The starting design was a 63-residue helical minibinder set against a PilZ domain-containing protein from Shewanellaceae.

Target sequence: MPTTEKRRSTRIELDYLKVQLEWTDDNGLPRHQIVSCMDISQIGIRFECPFPFSLGSYVCITFNPGTDIAISVTGQVCRCATQALDTFHVALQINLEDAPQDFGEMN

Starting design: QSLIEALREFAKGVKTKEDFQQFLKEYQEFGKFPNVSPEEKEEFKKEFKKQFFEALRRLDEQQ

The predicted pose of the binder on its target:
């Protein structure tokens, strides 16, 4: 049987597009890091980074970071898989309420 | 024809995964254009974000 994830949403490969993560670490400190985005779907984003995330962590991901056309999406870590020494593939479940409603302000 | 109308027309043509990848690429190129007012850029970002998620939803519905 195919995996449930293939049936939930279509994944689009982004060829390791650079994006910025922002989150609050376990010590309560704000953190940010440029990482490579591997793919995206309506409900999820996968990225590669040099450190793991705890499941359930909230993360803000920004496309076109550092530009005046940047856009951001929030989500929660739902999977973290070790790929190699200091290489992790992290799946972020996107909050759909961020998507269509009132995204346009800001920034 | 405004930049927002051009964006909407491009987004309507997004029907495949490859089209979506190209859509993201074209957006990056728009960010390099020097003759866009700050107000126009803010409206453009808002519209892009809307079209971004609508395109993802549309592609998902096709599967």
């Amino acid at each position: 049987m195919p995996t449930t994830e293939k049936r939930r949403s279509t994944r689009i490969e982004l060829d390791y597009l650079k994006v910025q993560l922002e989150w609050t670490d376990d010590n309560g400190l704000p953190r940010h890091q440029i990482v490579s985005c591997m793919d995206i779907s309506q409900i999820g984003i996968r990225f590669e980074c040099p450190f793991p995330f705890s499941l359930g962590s909230y993360v803000c991901i920004t496309f076109n970071p550092g530009t005046d056309i940047a856009i951001s999406v929030t989500g929660q870590v739902c999977r973290c898989a070790t790929q190699a020494l200091d290489t992790f593939h992290v799946a972020l479940q996107i909050n759909l309420e961020d998507a269509p409603q009132d995204f346009g302000e800001m920034n | 024809q405004s930049l927002i109308e051009a964006l909407r027309e491009f987004a309507k043509g997004v029907k495949t995964k490859e089209d979506f990848q190209q859509f993201l690429k074209e957006y990056q190129e728009f960010g390099k254009f020097p003759n866009v007012s700050p107000e126009e850029k803010e409206e453009f970002k808002k519209e892009f974000k809307k079209q971004f998620f609508e395109a993802l939803r549309r592609l998902d519905e096709q599967q």

Helices 2 and 3 of the binder formed the interface. From helix 2, K17, F20 and Q21 met the target's loop around I12, while Y27 and Q28 reached target N64 and I69. Helix 3 ran from a salt bridge between its K41 and target D68, across the strand residues I71, V73 and I40, to target S9 and T10. All structures and binding effects described here are model predictions, not experimental findings.

## Variant 1: Q21E+F48W

The swaps Q21E+F48W were predicted to impair binding, and the variant could not be placed reliably. In helix 2, Q21 had hydrogen-bonded to the backbone of target E13, and in helix 3, F48 had rested on target I71. Glutamate brings negative charge toward an acidic loop, and tryptophan needs more room than phenylalanine. Either could have been responsible.

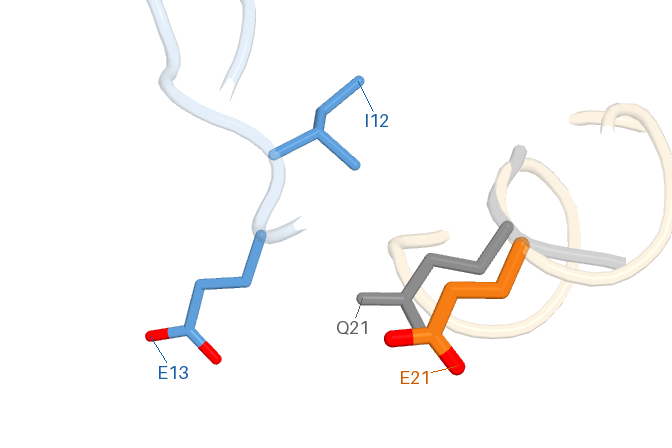
Q21E near target I12 and E13, with the variant laid onto the earlier design's pose, the old side chain gray, the new one orange and target residues blue. Dashes in these pictures mark polar contacts in a single prediction; the description keeps to bonds found in a majority of the models.

## Variant 2: K49I

With K49I in helix 3, predicted binding was weaker. The lysine had hydrogen-bonded to the backbone of target S72, something an isoleucine side chain cannot do. The loss of that bond is a plausible cause, although the variant's pose was too uncertain to confirm it.

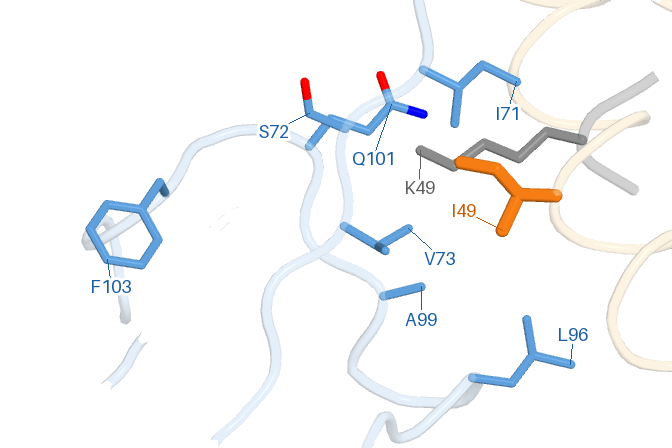
K49I with target residues including I71, S72 and V73.

## Variant 3: L59A

L59A, late in helix 3, scored about level with the starting design and was not kept. Leucine had leaned on target I12, which alanine only grazed. Other contacts shifted: binder F44 gained target I69 and binder D60 bonded to target Q42, while K49 lost its bond to target S72. These exchanges may have balanced out.

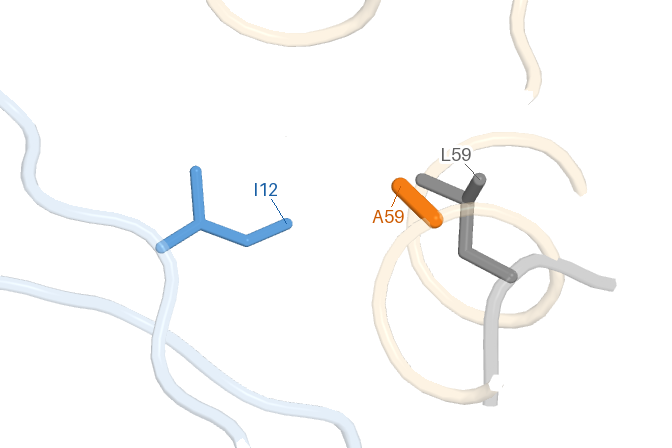
L59A beside target I12.

## Variant 4: F53M+R57T

F53M+R57T underperformed the starting design in silico. These helix 3 residues had lain against target V73 and Q42, respectively. The swaps removed an aromatic ring and shortened a long side chain, possibly leaving the helix less well supported. No dependable pose emerged, and the two effects could not be separated.

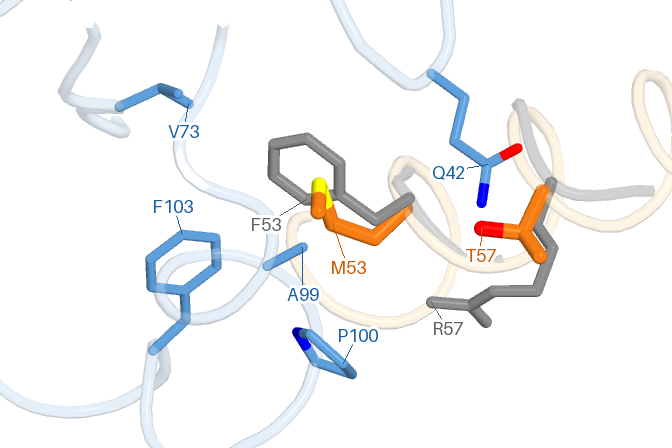
F53M+R57T near target Q42 and V73, with the variant laid onto the earlier design's pose.

## Variant 5: F53Y

F53Y left predicted binding essentially unchanged. Phenylalanine had contacted target V73, whereas tyrosine met target L96 and A99. A large ring could apparently find comparable packing nearby, even with a hydroxyl added. The starting sequence remained the working design.

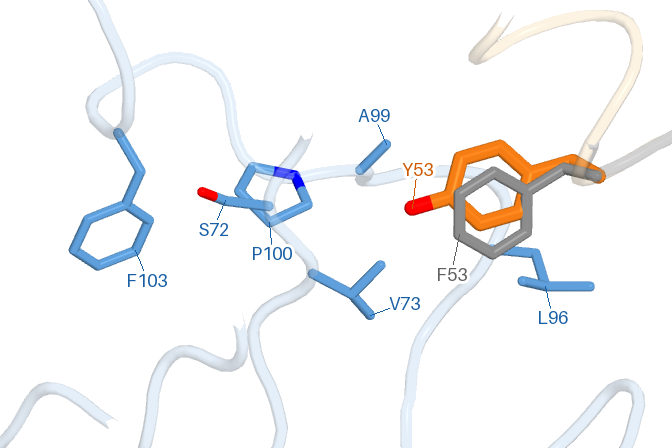
F53Y among target residues including V73, L96 and A99.

## Variant 6: I4A

I4A was predicted to boost binding greatly, and this variant became the working design. Position 4 lies in helix 1, and neither isoleucine nor alanine made lasting contact with the target, so the contacts do not explain the gain. Alanine favors helices and takes little space, which might have changed how the binder's own helices settled together.

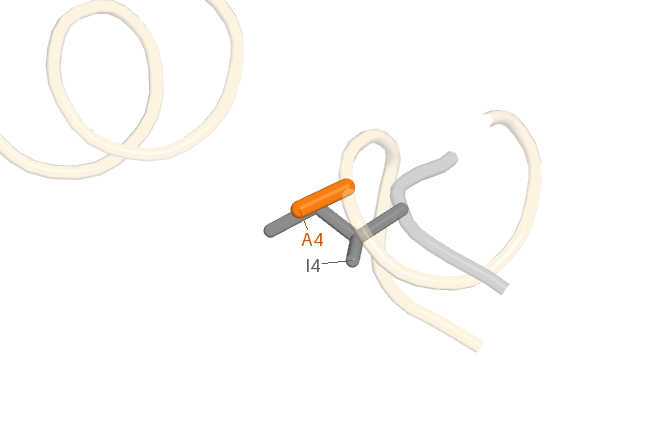
I4A, with no target residue close enough to be drawn.

## Variant 7: K41L

K41L in helix 3 scored below the new working design. Lysine had both lain against target D68 and formed a salt bridge with it. Leucine kept the touch but had no charge to offer, suggesting that the pairing of opposite charges was the useful part.

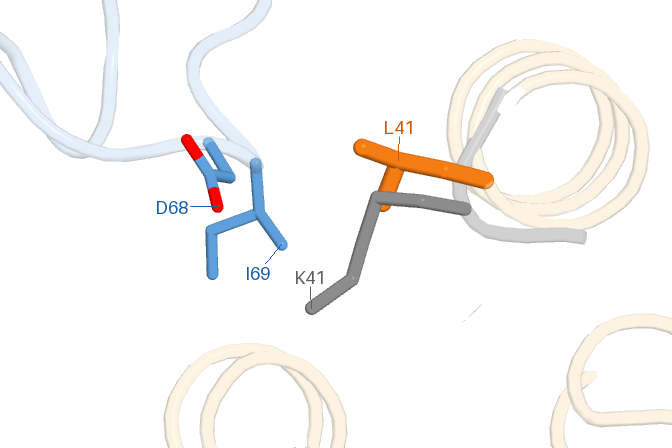
K41L next to target D68 and I69.

## Variant 8: P34G+K41L

Predicted binding was also weaker with P34G+K41L. Binder position 34, in a loop, had no steady hold on the target as either proline or glycine. L41 again lacked the salt bridge and now only brushed target D68 and I69. Since K41L had been unfavorable alone, the glycine evidently did not rescue it, though its own effect was unclear.

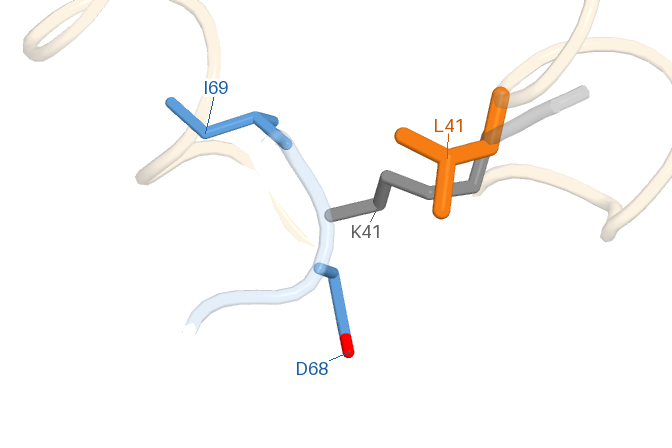
The K41L swap of this variant, with target D68 and I69.

## Variant 9: R57M

R57M in helix 3 was predicted to diminish binding. Methionine preserved arginine's contact with target Q42 and added one with target L96, so no lost contact accounts for the result. Arginine's charge may suit this largely acidic target, or a polar side chain may simply sit better beside glutamine.

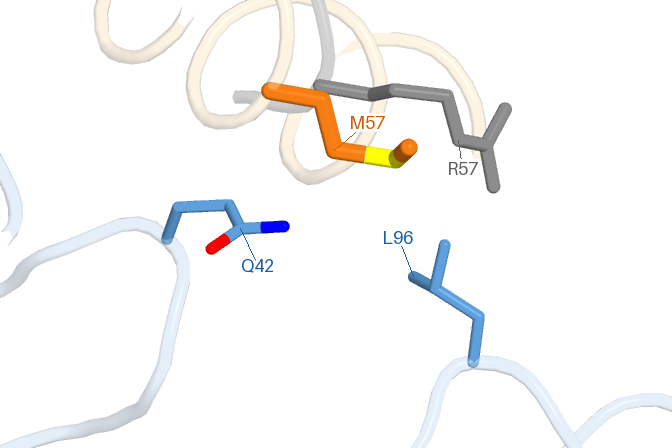
R57M with target Q42 and L96.

## Variant 10: K45M+L59F

K45M+L59F scored far below the working design, with no trustworthy pose. Both positions are in helix 3. K45 had lain along target I69 and I71, while L59 had touched target I12 and made a backbone hydrogen bond to target T10. Removing a positive charge near target D68 could have hurt, as could crowding I12 with a ring, but neither swap was tried alone.

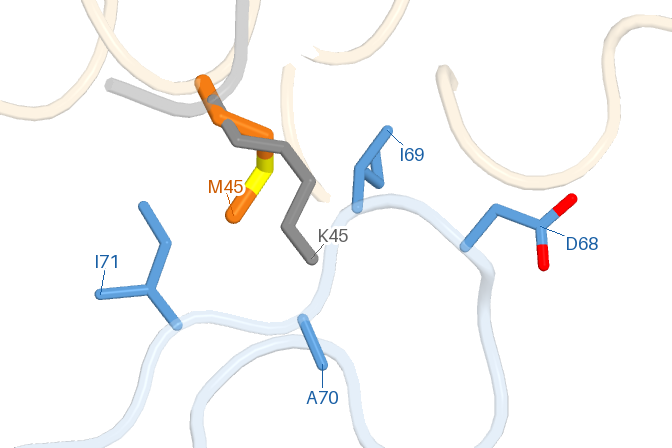
K45M alongside target D68, I69, A70 and I71.

## Variant 11: E54D+L56F

The helix 3 pair E54D+L56F was predicted to impair binding severely. E54 had made no consistent target contact, but L56 had nestled against target I40, S41 and Q42. Phenylalanine may have been too bulky there, and aspartate is less favorable in a helix than glutamate. With the variant's placement uncertain, both explanations remained open.

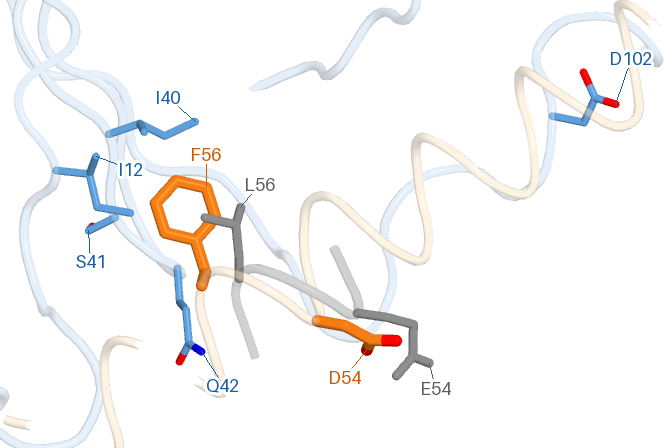
E54D+L56F with target residues including I40, S41 and Q42.

## Variant 12: Y27M

Y27M in helix 2 underperformed in silico. Tyrosine had held target I69 through both side-chain packing and a hydrogen bond to its backbone. Methionine made only glancing contact. The bonds from binder Q28 to target N64 and from binder K49 to target S72 also disappeared, as did L56's contact with target S41, suggesting that the tyrosine steadied more than its immediate surroundings.

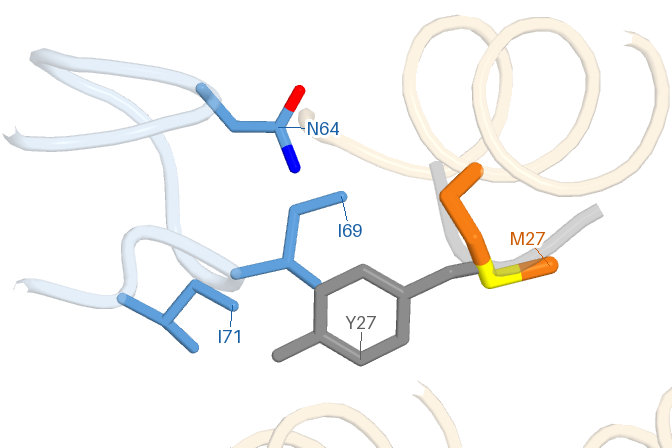
Y27M near target N64, I69 and I71.

## Variant 13: F52M

F52M in helix 3 outperformed the working design in silico by a wide margin and replaced it, carrying I4A along. Phenylalanine had touched target I40 and F63, and methionine kept only I40. Elsewhere, binder F20 reached target I40, K50 met target P100, and D60 hydrogen-bonded to target Q42. A slimmer, flexible hydrophobic side chain may have let the surrounding residues seat more closely.

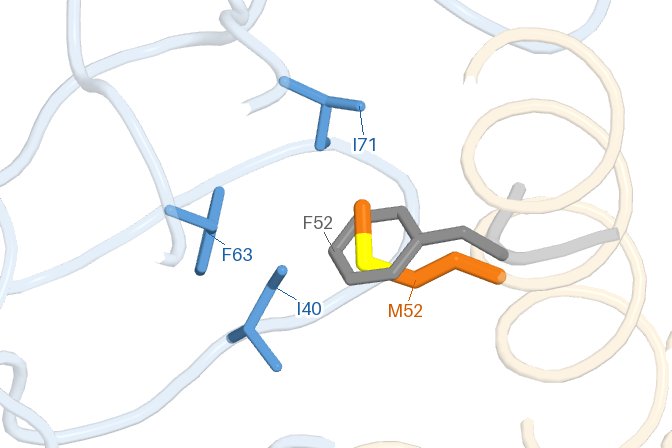
F52M with target I40, F63 and I71.

## Variant 14: Y27I

Y27I scored below the updated working design. In place of tyrosine's packing and hydrogen bond at target I69, isoleucine merely skimmed target N64 and I69. Binder L24 gained target L14, but Q28 lost its bond to target N64 and K45 its bond to the backbone of target A70. As with methionine, a nonpolar side chain seemed unable to replace a ring tipped with a hydroxyl.

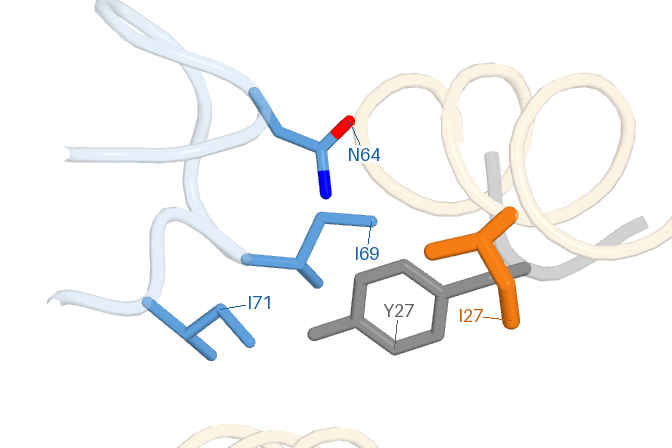
Y27I near target N64, I69 and I71.

## Variant 15: A6I+Q21K

A6I+Q21K was predicted to improve binding, and both swaps joined the working design. Position 6 in helix 1 stayed clear of the target. At position 21, glutamine's hydrogen bond to the backbone of target E13 gave way to lysine's contact with target I12 and a salt bridge to target D15. Positive charge suits this acidic loop, which also fits the poorer result of the Q21E-containing variant. Still, neither swap was isolated, and A6I may have contributed.

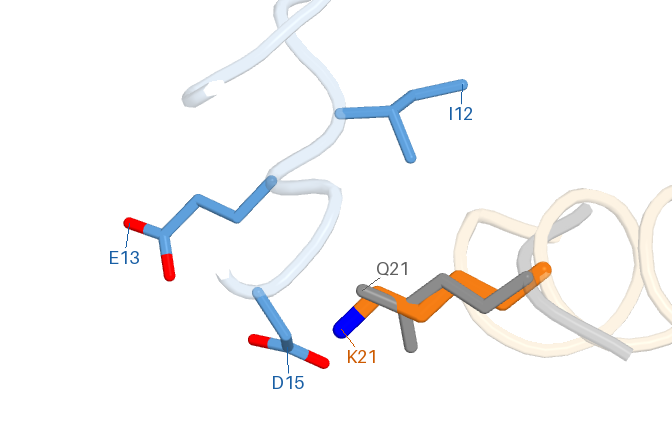
Q21K beside target I12, E13 and D15.

## Variant 16: F53V

With F53V, predicted binding was much weaker. Phenylalanine had by now been contacting target V73 and I94, whereas valine lay against target L96 and E97. Binder R57 gained a salt bridge to target E97, but K21 lost target I12 and Q28 lost target N64. Valine was probably too short to fill the ring's space, and its branching near the backbone is also unfavorable in a helix.

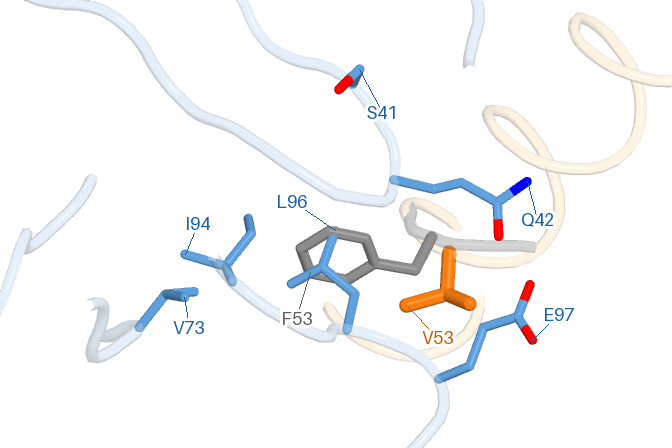
F53V among target residues including V73, I94, L96 and E97.

## Variant 17: K49Y

K49Y was predicted to diminish binding. Tyrosine found hydrophobic partners in target V73 and L96 but gave up lysine's hydrogen bond to the backbone of target S72. Together with K49I, this suggested that a long, positively charged donor suited the strand better than extra nonpolar surface did.

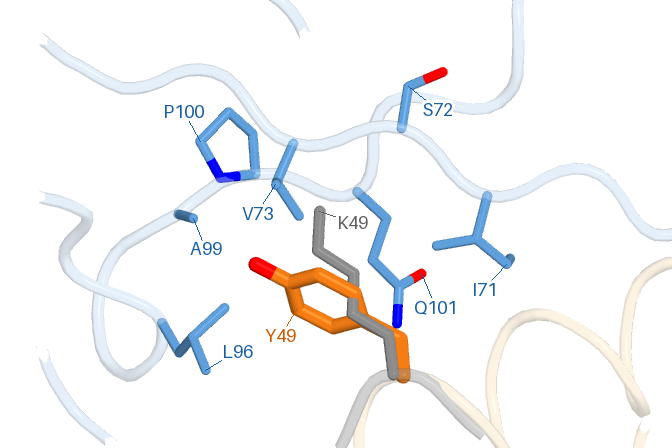
K49Y with target residues including S72, V73 and L96.

## Variant 18: F20W

F20W in helix 2 underperformed the working design in silico. Tryptophan touched target I12 and I40, just as phenylalanine had, and binder F53 and D60 gained contacts with target I40 and T10, respectively. The contacts therefore do not explain the decline, though the larger ring may have fitted less comfortably.

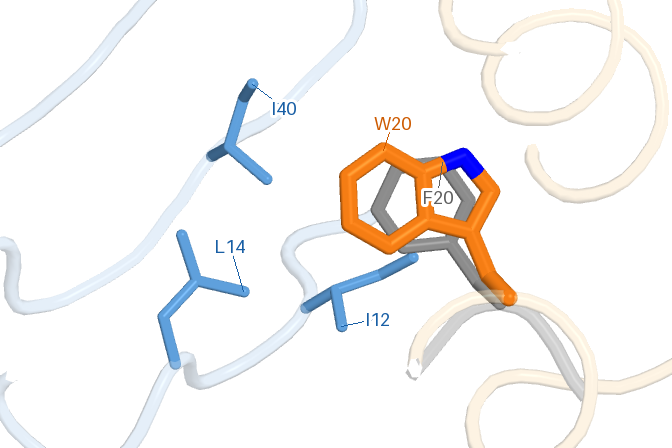
F20W with target I12, L14 and I40.

## Variant 19: F53T

F53T scored far below the working design. Threonine lost phenylalanine's contacts with target V73 and I94 and met only target L96. It shares valine's short, branched shape and adds polarity. Tyrosine had also moved off V73, yet without penalty in an earlier design, so size and aromatic character probably mattered more than any one partner.

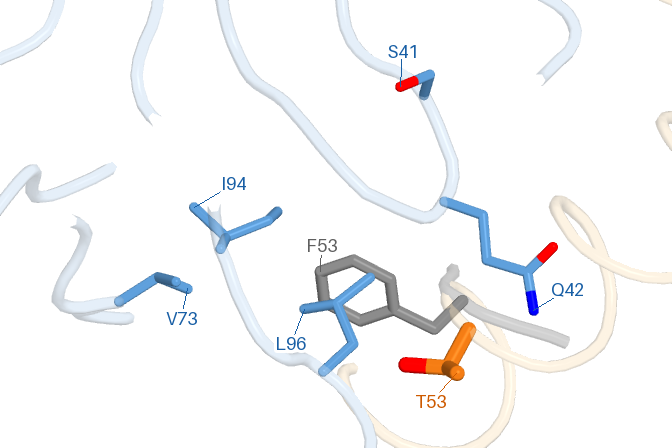
F53T among target residues including V73, I94 and L96.

## The resulting design

The best design overall was variant 15, carrying I4A+A6I+Q21K+F52M. It scored far above the starting design, and its interface was modelled with confidence.

Final design: QSLAEILREFAKGVKTKEDFKQFLKEYQEFGKFPNVSPEEKEEFKKEFKKQMFEALRRLDEQQ

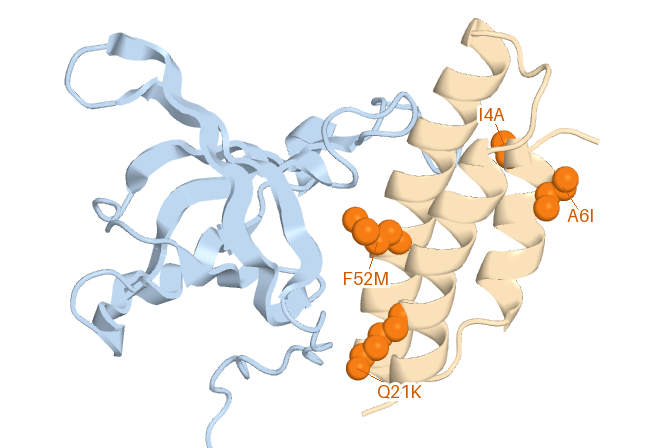
The whole final complex, with the target pale blue, the binder pale orange and the side chains that differ from the start as orange spheres.

## What this target wants

The predictions favor a hydrophobic center fitted to target I12, I40, I71, V73 and I94. On the binder, that means phenylalanine rather than tryptophan at 20, flexible methionine at 52, and a large aromatic at 53, where short, branched side chains are to be avoided. F48 and L56 also carry this center and are best retained, although the evidence against enlarging them came only from paired swaps. Position 59 tolerated alanine.

Around that center, the predictions favor polar and positively charged partners: Y27 for target I69 and its backbone, K41 for target D68, K49 for the backbone of target S72, and R57 beside target Q42. With less certainty, they favor K21 facing target D15 and K45 along target I69 to I71. Hydrophobic replacements at 27, 41, 49 and 57 all weakened predicted binding, even when they added contacts. Away from the interface, alanine was strongly favored over isoleucine at position 4, so the binder's own structure deserves attention alongside the surface it presents.